Researcher: The target is a Geodermatophilaceae protein annotated as polyketide cyclase / dehydrase and lipid transport, with the sequence MRMRCGFTTEASAEQVLRAYTDFTDRRLETWRDTLRPEDFAVVDVGDTWAVVREGSLRMGVVLRYEWDDPGGVRWTLLESTFCQRGAGRLTVTPREEGGARVEIAIEEHGPKGVLGPVVLALKGLLGPHVLARASKRSLDRFAREDRAAS

The starting minibinder is DELDEFYRFVNDMLDELGDDYPPDFREAVRRSVDAFYRRGIDEAELERAYRRYRSPDALREFKDALLAALRRR

A model of the two together, with the target as the first chain:
């Protein structure tokens, strides 16, 4: 399964990167529409990387995030209940009008178990639209809340 | 259980889509999952539901994956 999506946000490029690379408890607040506390655990974190568990034990993943390259975040799948291999990348570009453009690419391969093929098919079918809408909503809200706090 | 988590995953995706997708499309996906959950998939009904979509190949791939999974349960 390969999917790509893109969207614009009122969040600046800096705000987008900060939202995606914050692995403190603030992550649960920023992404509260899609990330439940019971479905998120930090396994380990460094200056430009993090290892996290996302989702349930029955439908979940362990990801290694890395952001040592400016203008983006990438991740690799360490473990998954539904596939053997995966990777993703986010890039962010400032907009002249303000805010930023975000582009996301995801690949997931080697479906596992009875439901793996179905999960990957759904992600390919619906994933680009779902991910773009949910991410834009969260980032636009983060930008507004961040302005209000400053 | 795994099926309950899968059902929740599907409904969360469909809820995010909202009215951006045609109601017939969202209903076909939901019916397919409901039929799979109950182990009572009617292939003819599913085929009729899928014929009218703009991307029937993608929906057919999803249907075929569901039917293959049901046979393995």

Modeller: None of these binders has been made or tested, so structures and binding effects alike are predictions.

Researcher: The binder's Asp1 grazes the target's Arg58, and Val10 rests against target Leu122. Does D1M/V10A make the association less stable?

Modeller: No, it is predicted to become far more stable, and this variant becomes the parent, the design that further mutations build on. Both new residues make only glancing contact with the old partners, while binder Leu14 reaches target Leu126 and binder Arg72 reaches target Val114. The smaller alanine may let the first helix settle differently, though the mutations' effects can't be separated.

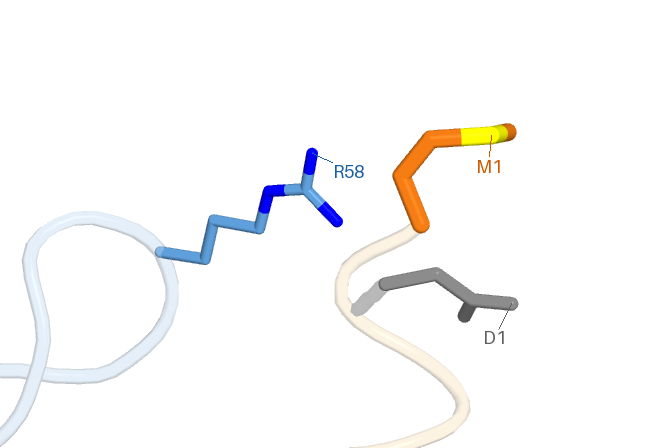
D1M beside target Arg58, with the old side chain gray, the new one orange and target residues blue. Only one of the repeated predictions is pictured each time, with dashes for its possible hydrogen bonds; some don't hold up in repeat predictions, and the text doesn't count them.

Researcher: Binder Glu5 hydrogen-bonds to target Ser56 and lies against Arg58 and Met59, while binder Pro56 has no steady contact. Does E5D/P56N help or hurt?

Modeller: It helps predicted binding and becomes the parent. Asp5 trades the hydrogen bond for a salt bridge with target Arg58, whose backbone also bonds to that of binder Met1. Binder Asn56 skims target Leu125. Better anchoring of the binder's N-terminus is a plausible reason.

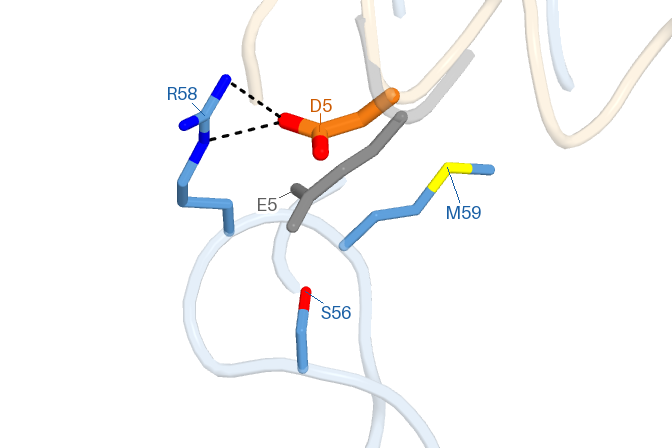
E5D with target Ser56, Arg58 and Met59.

Researcher: Besides Asp5 and its salt bridge, the binder has Phe62 against target Ala121, Leu122 and Leu125. Would D5W/F62W strengthen the grip?

Modeller: No, the modelled grip is much weaker, so the parent stays. On the target, Trp5 adds Leu115 and Val119, and Trp62 adds Val118. But the salt bridge goes, and binder Met1 loses its backbone bond and hydrophobic contacts. The bulky rings may displace more than they contribute.

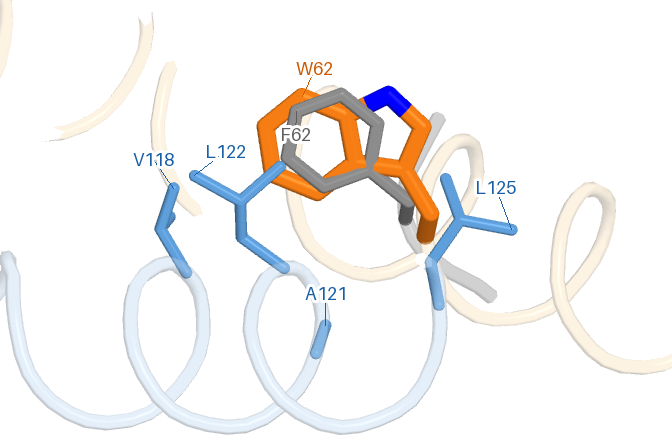
F62W with target Val118, Ala121, Leu122 and Leu125.

Researcher: Binder Leu17 touches target Leu126, His129 and Val130, and binder Tyr21 touches that same histidine. Tyr50 and Leu70 have no steady partner. Suppose L17V/Y21I/Y50Q/L70N were introduced. What would happen to binding?

Modeller: It would likely improve, making this the parent. Val17 and Ile21 both keep target His129, and the other two stay off the interface. Compact branched side chains may suit the histidine's surroundings, but the contacts don't really explain the gain.

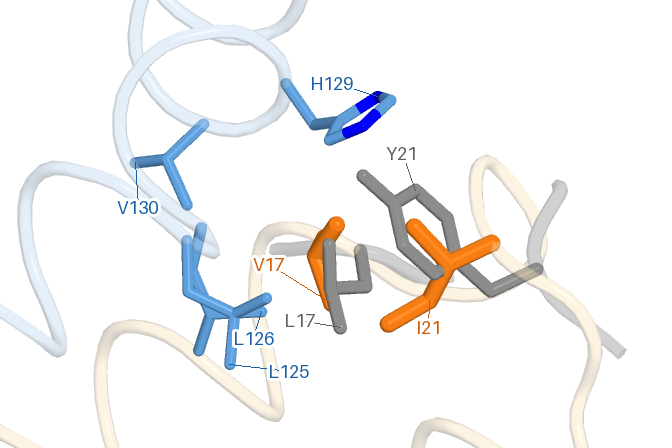
L17V and Y21I with target Leu125, Leu126, His129 and Val130.

Researcher: Binder Glu2 touches target Arg58. Binder Glu16 meets target Val130 and Ala134 and forms salt bridges with Arg133 and Arg137. Does E2V/E16Y destabilize the association?

Modeller: Yes, computed stability drops, and the parent is kept. Val2 adds target Leu115, while Tyr16 gives up both salt bridges and reaches target Asp33 and Thr34. Binder Met1 also loses its hydrophobic contacts. Removing two acids beside arginines could be costly, as could disturbing the N-terminus.

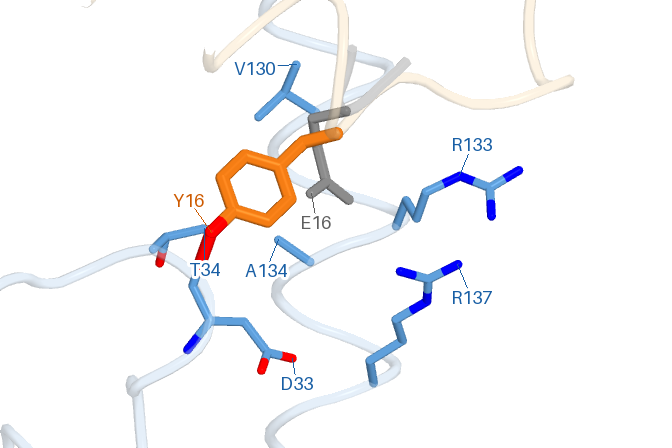
E16Y with target Asp33, Thr34, Val130, Arg133, Ala134 and Arg137.

Researcher: Binder Ala10 just brushes target Leu122, and binder Asp20 lies against target His129 while pairing with Arg133. Is A10V/D20F a help or a hindrance?

Modeller: It hurts predicted binding badly and is dropped. Val10 regains contact with target Leu122, but binder Phe6 loses it. Phe20 has no salt bridge and hardly reaches target Arg133. Both the lost charge pair and crowding at position 10 are plausible causes.

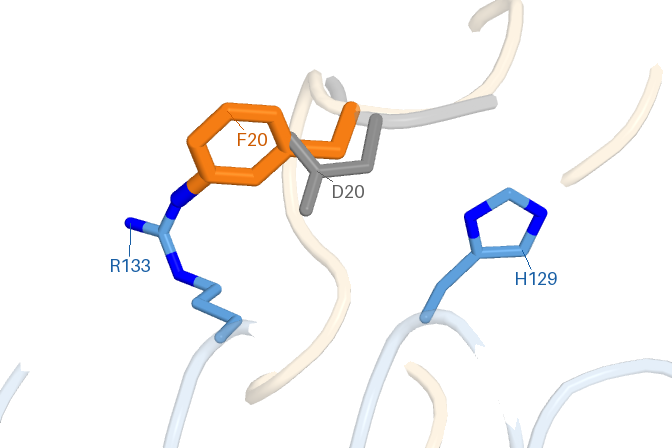
D20F with target His129 and Arg133.

Researcher: Binder Ala10 and Glu61 graze target Leu122 and Ala121 respectively. Binder Val17 touches target His129, and binder Arg72 touches target Val114. Would A10G/V17K/E61Q/R72I tighten the hold?

Modeller: No, it is expected to loosen it, so the parent stands. Three positions keep their contacts, but Lys17 leaves target His129 for the fringe of Arg137, and binder Asp20 loses its salt bridge. Lysine probably sits poorly near the target's arginines, and glycine may weaken the helix.

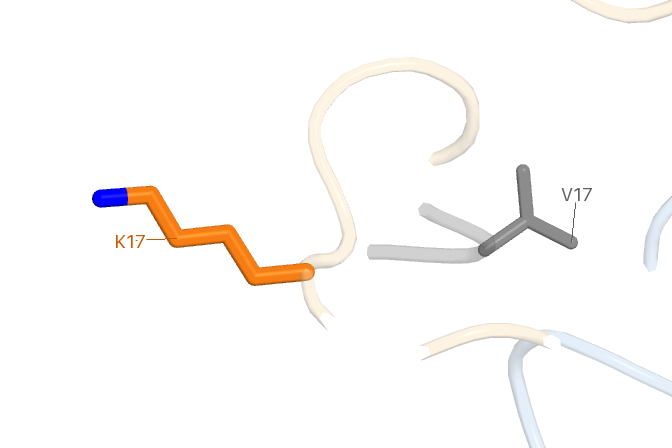
V17K with the old binder laid onto the new pose, where no target residue is close enough to draw.

Researcher: Binder Phe6 contacts target Val118, Val119 and Leu122, while binder Phe62 covers target Ala121, Leu122 and Leu125. What would F6W/F62L do?

Modeller: Binding would probably weaken, and the parent remains. Trp6 swaps target Val119 for Leu115, and Leu62 no longer reaches target Leu125. Phenylalanine may be the right size at 62, although neither replacement there came alone.

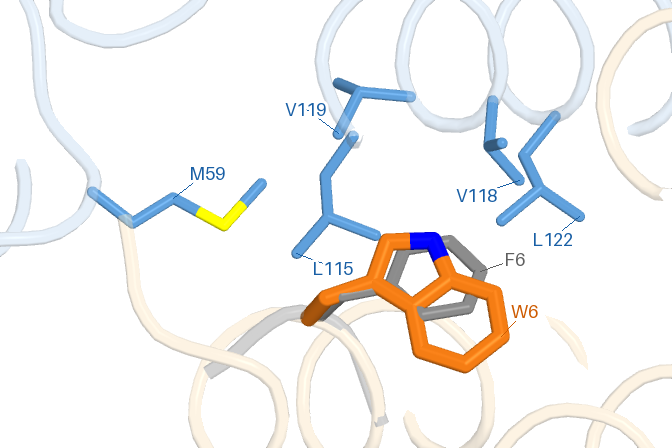
F6W with target Met59, Leu115, Val118, Val119 and Leu122.

Researcher: Binder Phe25 sits against target Leu125, binder Glu61 skims target Ala121, and binder Ala49 has no steady contact. Is the association less stable with F25M/A49L/E61R?

Modeller: No, it is modelled as more stable, and this becomes the parent. Met25 and Arg61 only brush the old partners, Leu49 stays clear of the target, and binder Val17 gains target Leu126. The contacts offer little explanation; the benefit may lie within the binder's own fold.

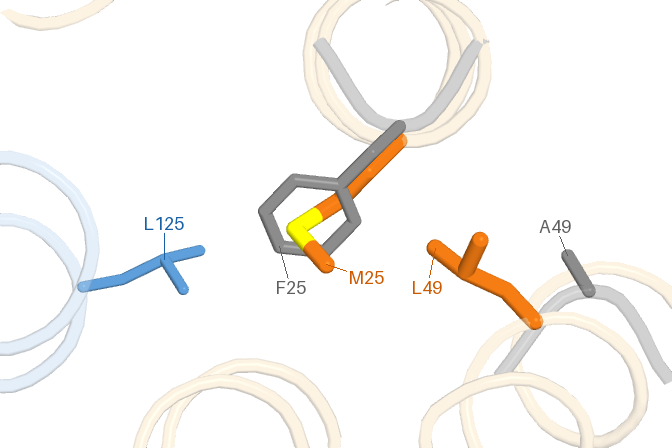
F25M and A49L with target Leu125.

Researcher: Binder Asp5 touches target Arg58 and Met59, and binder Ile21 touches target His129. The binder's Ser32 and Ile41 have no steady partners. Does D5E/I21Y/S32A/I41G help or hurt?

Modeller: It hurts in the predictions and isn't kept. Glu5 forms a salt bridge with target Arg58, and Tyr21 adds target Leu126 and a hydrogen bond to the Leu125 backbone. Yet binder Asp20 loses contact with target His129. Tyrosine may crowd that spot, or Gly41 may loosen a binder loop.

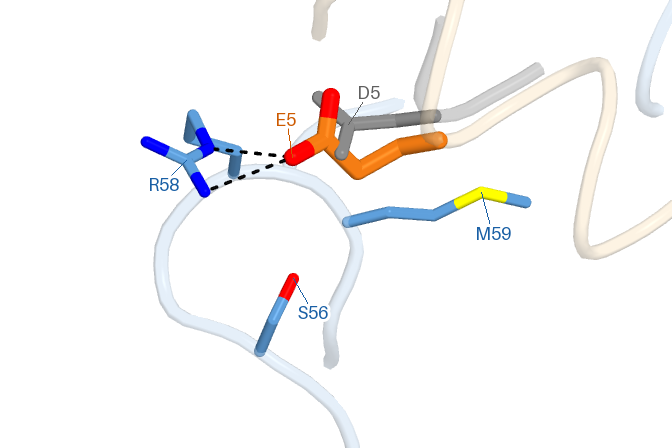
D5E with target Ser56, Arg58 and Met59.

Researcher: Binder Phe6 now rests on target Val118 and Val119. Binder Glu16 touches target Val130 and Ala134, with a backbone bond to Arg133 and a salt bridge to Arg137. Would F6M/E16A strengthen the grip?

Modeller: No, predicted binding stays roughly where it was, and so does the parent. Met6 keeps only target Val118, and Ala16 only target Val130. That salt bridge appears dispensable, so lost charge at 16 is unlikely to be the whole explanation for E2V/E16Y.

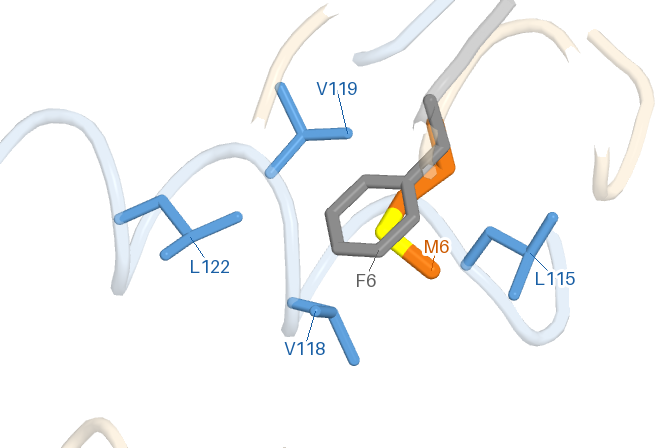
F6M with target Leu115, Val118, Val119 and Leu122.

Researcher: Binder Met1 lies against target Met59, Leu115 and Val119, binder Asp5 meets target Arg58 and Met59, and binder Ile41 is off the interface. Suppose we had M1D/D5E/I41L?

Modeller: Probably little change in binding, so the parent holds. Asp1 only grazes target Arg58, Glu5 keeps target Met59, and Leu41 stays away. Binder Glu2 and Leu3 move onto target Leu115, perhaps covering for the methionine. This hints that V10A mattered more than D1M earlier.

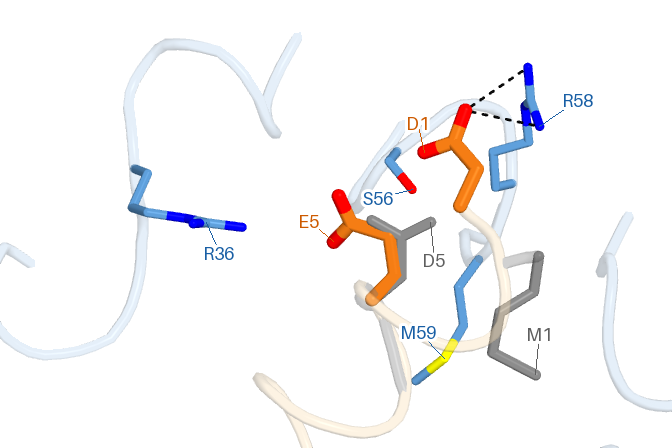
M1D and D5E with target Arg36, Ser56, Arg58 and Met59, the old binder laid onto the new pose.

Researcher: Binder Ala69 and Arg72 both touch target Val114. Does A69M/R72N make the complex less stable?

Modeller: Yes, predicted stability falls, and the variant is set aside. Met69 adds target Val118, but Asn72 loses contact and binder Ala65 leaves target Pro117. Methionine may push this helix away, or asparagine may be too short to reach.

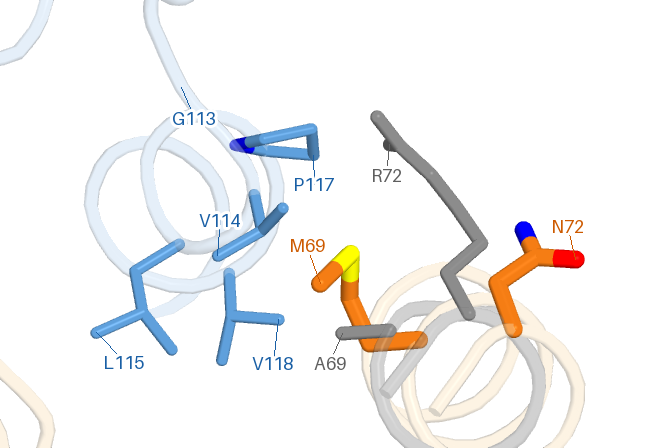
A69M and R72N with target Gly113, Val114, Leu115, Pro117 and Val118.

Researcher: Binder Met25 skims target Leu125, while binder Ile41 and Arg54 have no steady contact. Does M25L/I41L/R54P help or hurt?

Modeller: Neither, by the predictions, and the parent is unchanged. None of the new residues touches the target steadily, which probably explains the tolerance.

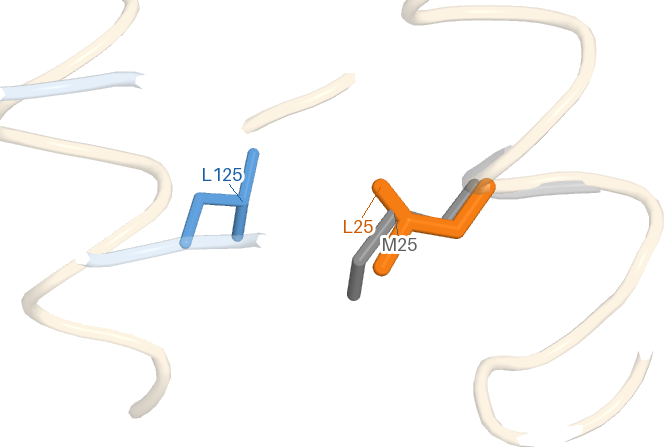
M25L with target Leu125.

Researcher: Binder Leu3 brushes target Leu115, and binder Ala58 touches target Leu125. Would L3I/A58L give a firmer grip?

Modeller: No, the computed grip is about the same, so the parent continues. Ile3 remains marginal, and Leu58 adds target Gly124. There seems to be room for leucine here, but little reward.

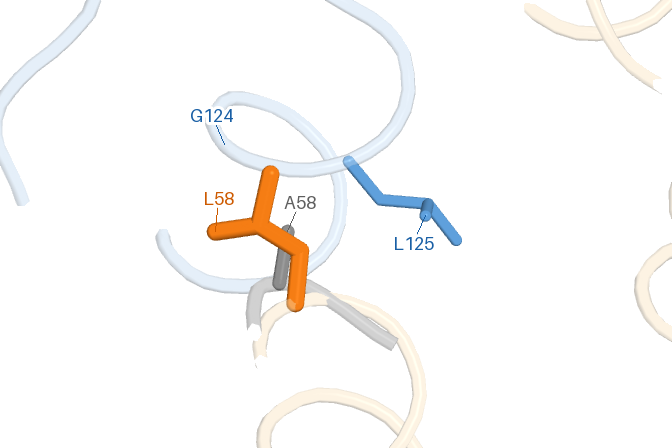
A58L with target Gly124 and Leu125.

Researcher: Binder Phe6 contacts target Val118 and Val119, and binder Asn56 grazes target Leu125. What would F6L/N56Y do to binding?

Modeller: Probably very little, and the parent is retained. Leu6 keeps both valines and adds target Leu115, while Tyr56 makes no steady contact. Position 6 apparently needs no aromatic ring.

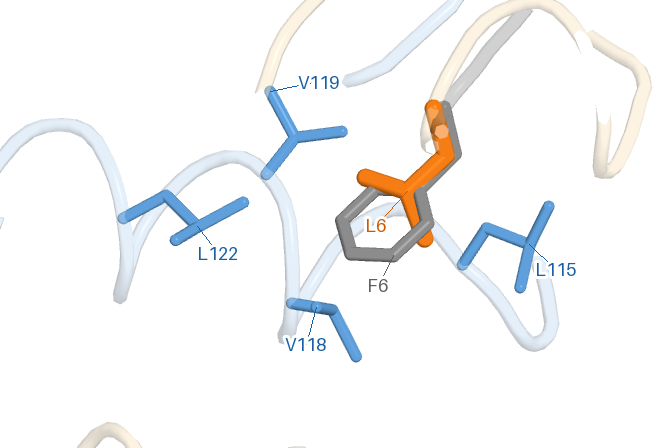
F6L with target Leu115, Val118, Val119 and Leu122.

Researcher: Which design comes out best overall?

Modeller: The parent formed by F25M/A49L/E61R, which also carries D1M/V10A, E5D/P56N and L17V/Y21I/Y50Q/L70N. It is predicted to bind far better than the start, with a confidently modelled interface. Its sequence is MELDDFYRFANDMLDEVGDDIPPDMREAVRRSVDAFYRRGIDEAELERLQRRYRSNDALRRFKDALLAANRRR

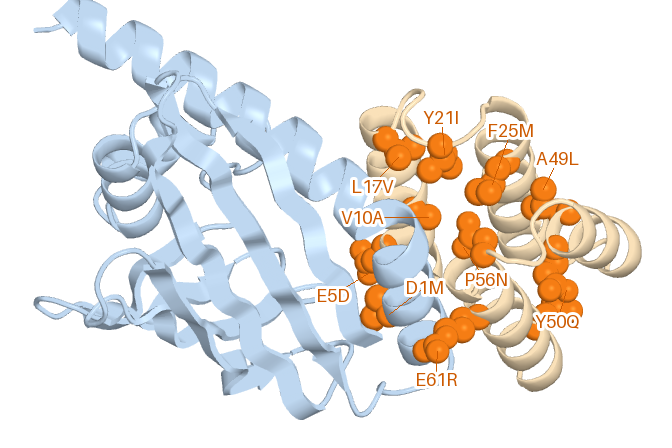
The final complex, with the target pale blue, the binder pale orange and side chains that differ from the start as orange spheres.

Researcher: So what does this target want from a binder?

Modeller: The predictions favor close hydrophobic cover of the target's stretch from Val114 to Val130. Binder Phe9, Met13, Leu14, Leu59 and Phe62 supply much of it, around target Leu122, Leu125 and Leu126. Binder position 6 accepts phenylalanine, leucine or methionine. Alanine is favored at 10 and 69, compact branched residues at 17 and 21, and arginine at 72. At the edges, the favored binder has acids at 5, beside target Arg58, and at 20, paired with target Arg133, while the charge at 16 looks optional.

The predictions argue against tryptophan at binder positions 5, 6 and 62, aromatic replacements at 16 and 20, and lysine at 17. Every variant changed several residues, so these preferences are inferences, but extra bulk and added contacts repeatedly failed to improve predicted binding.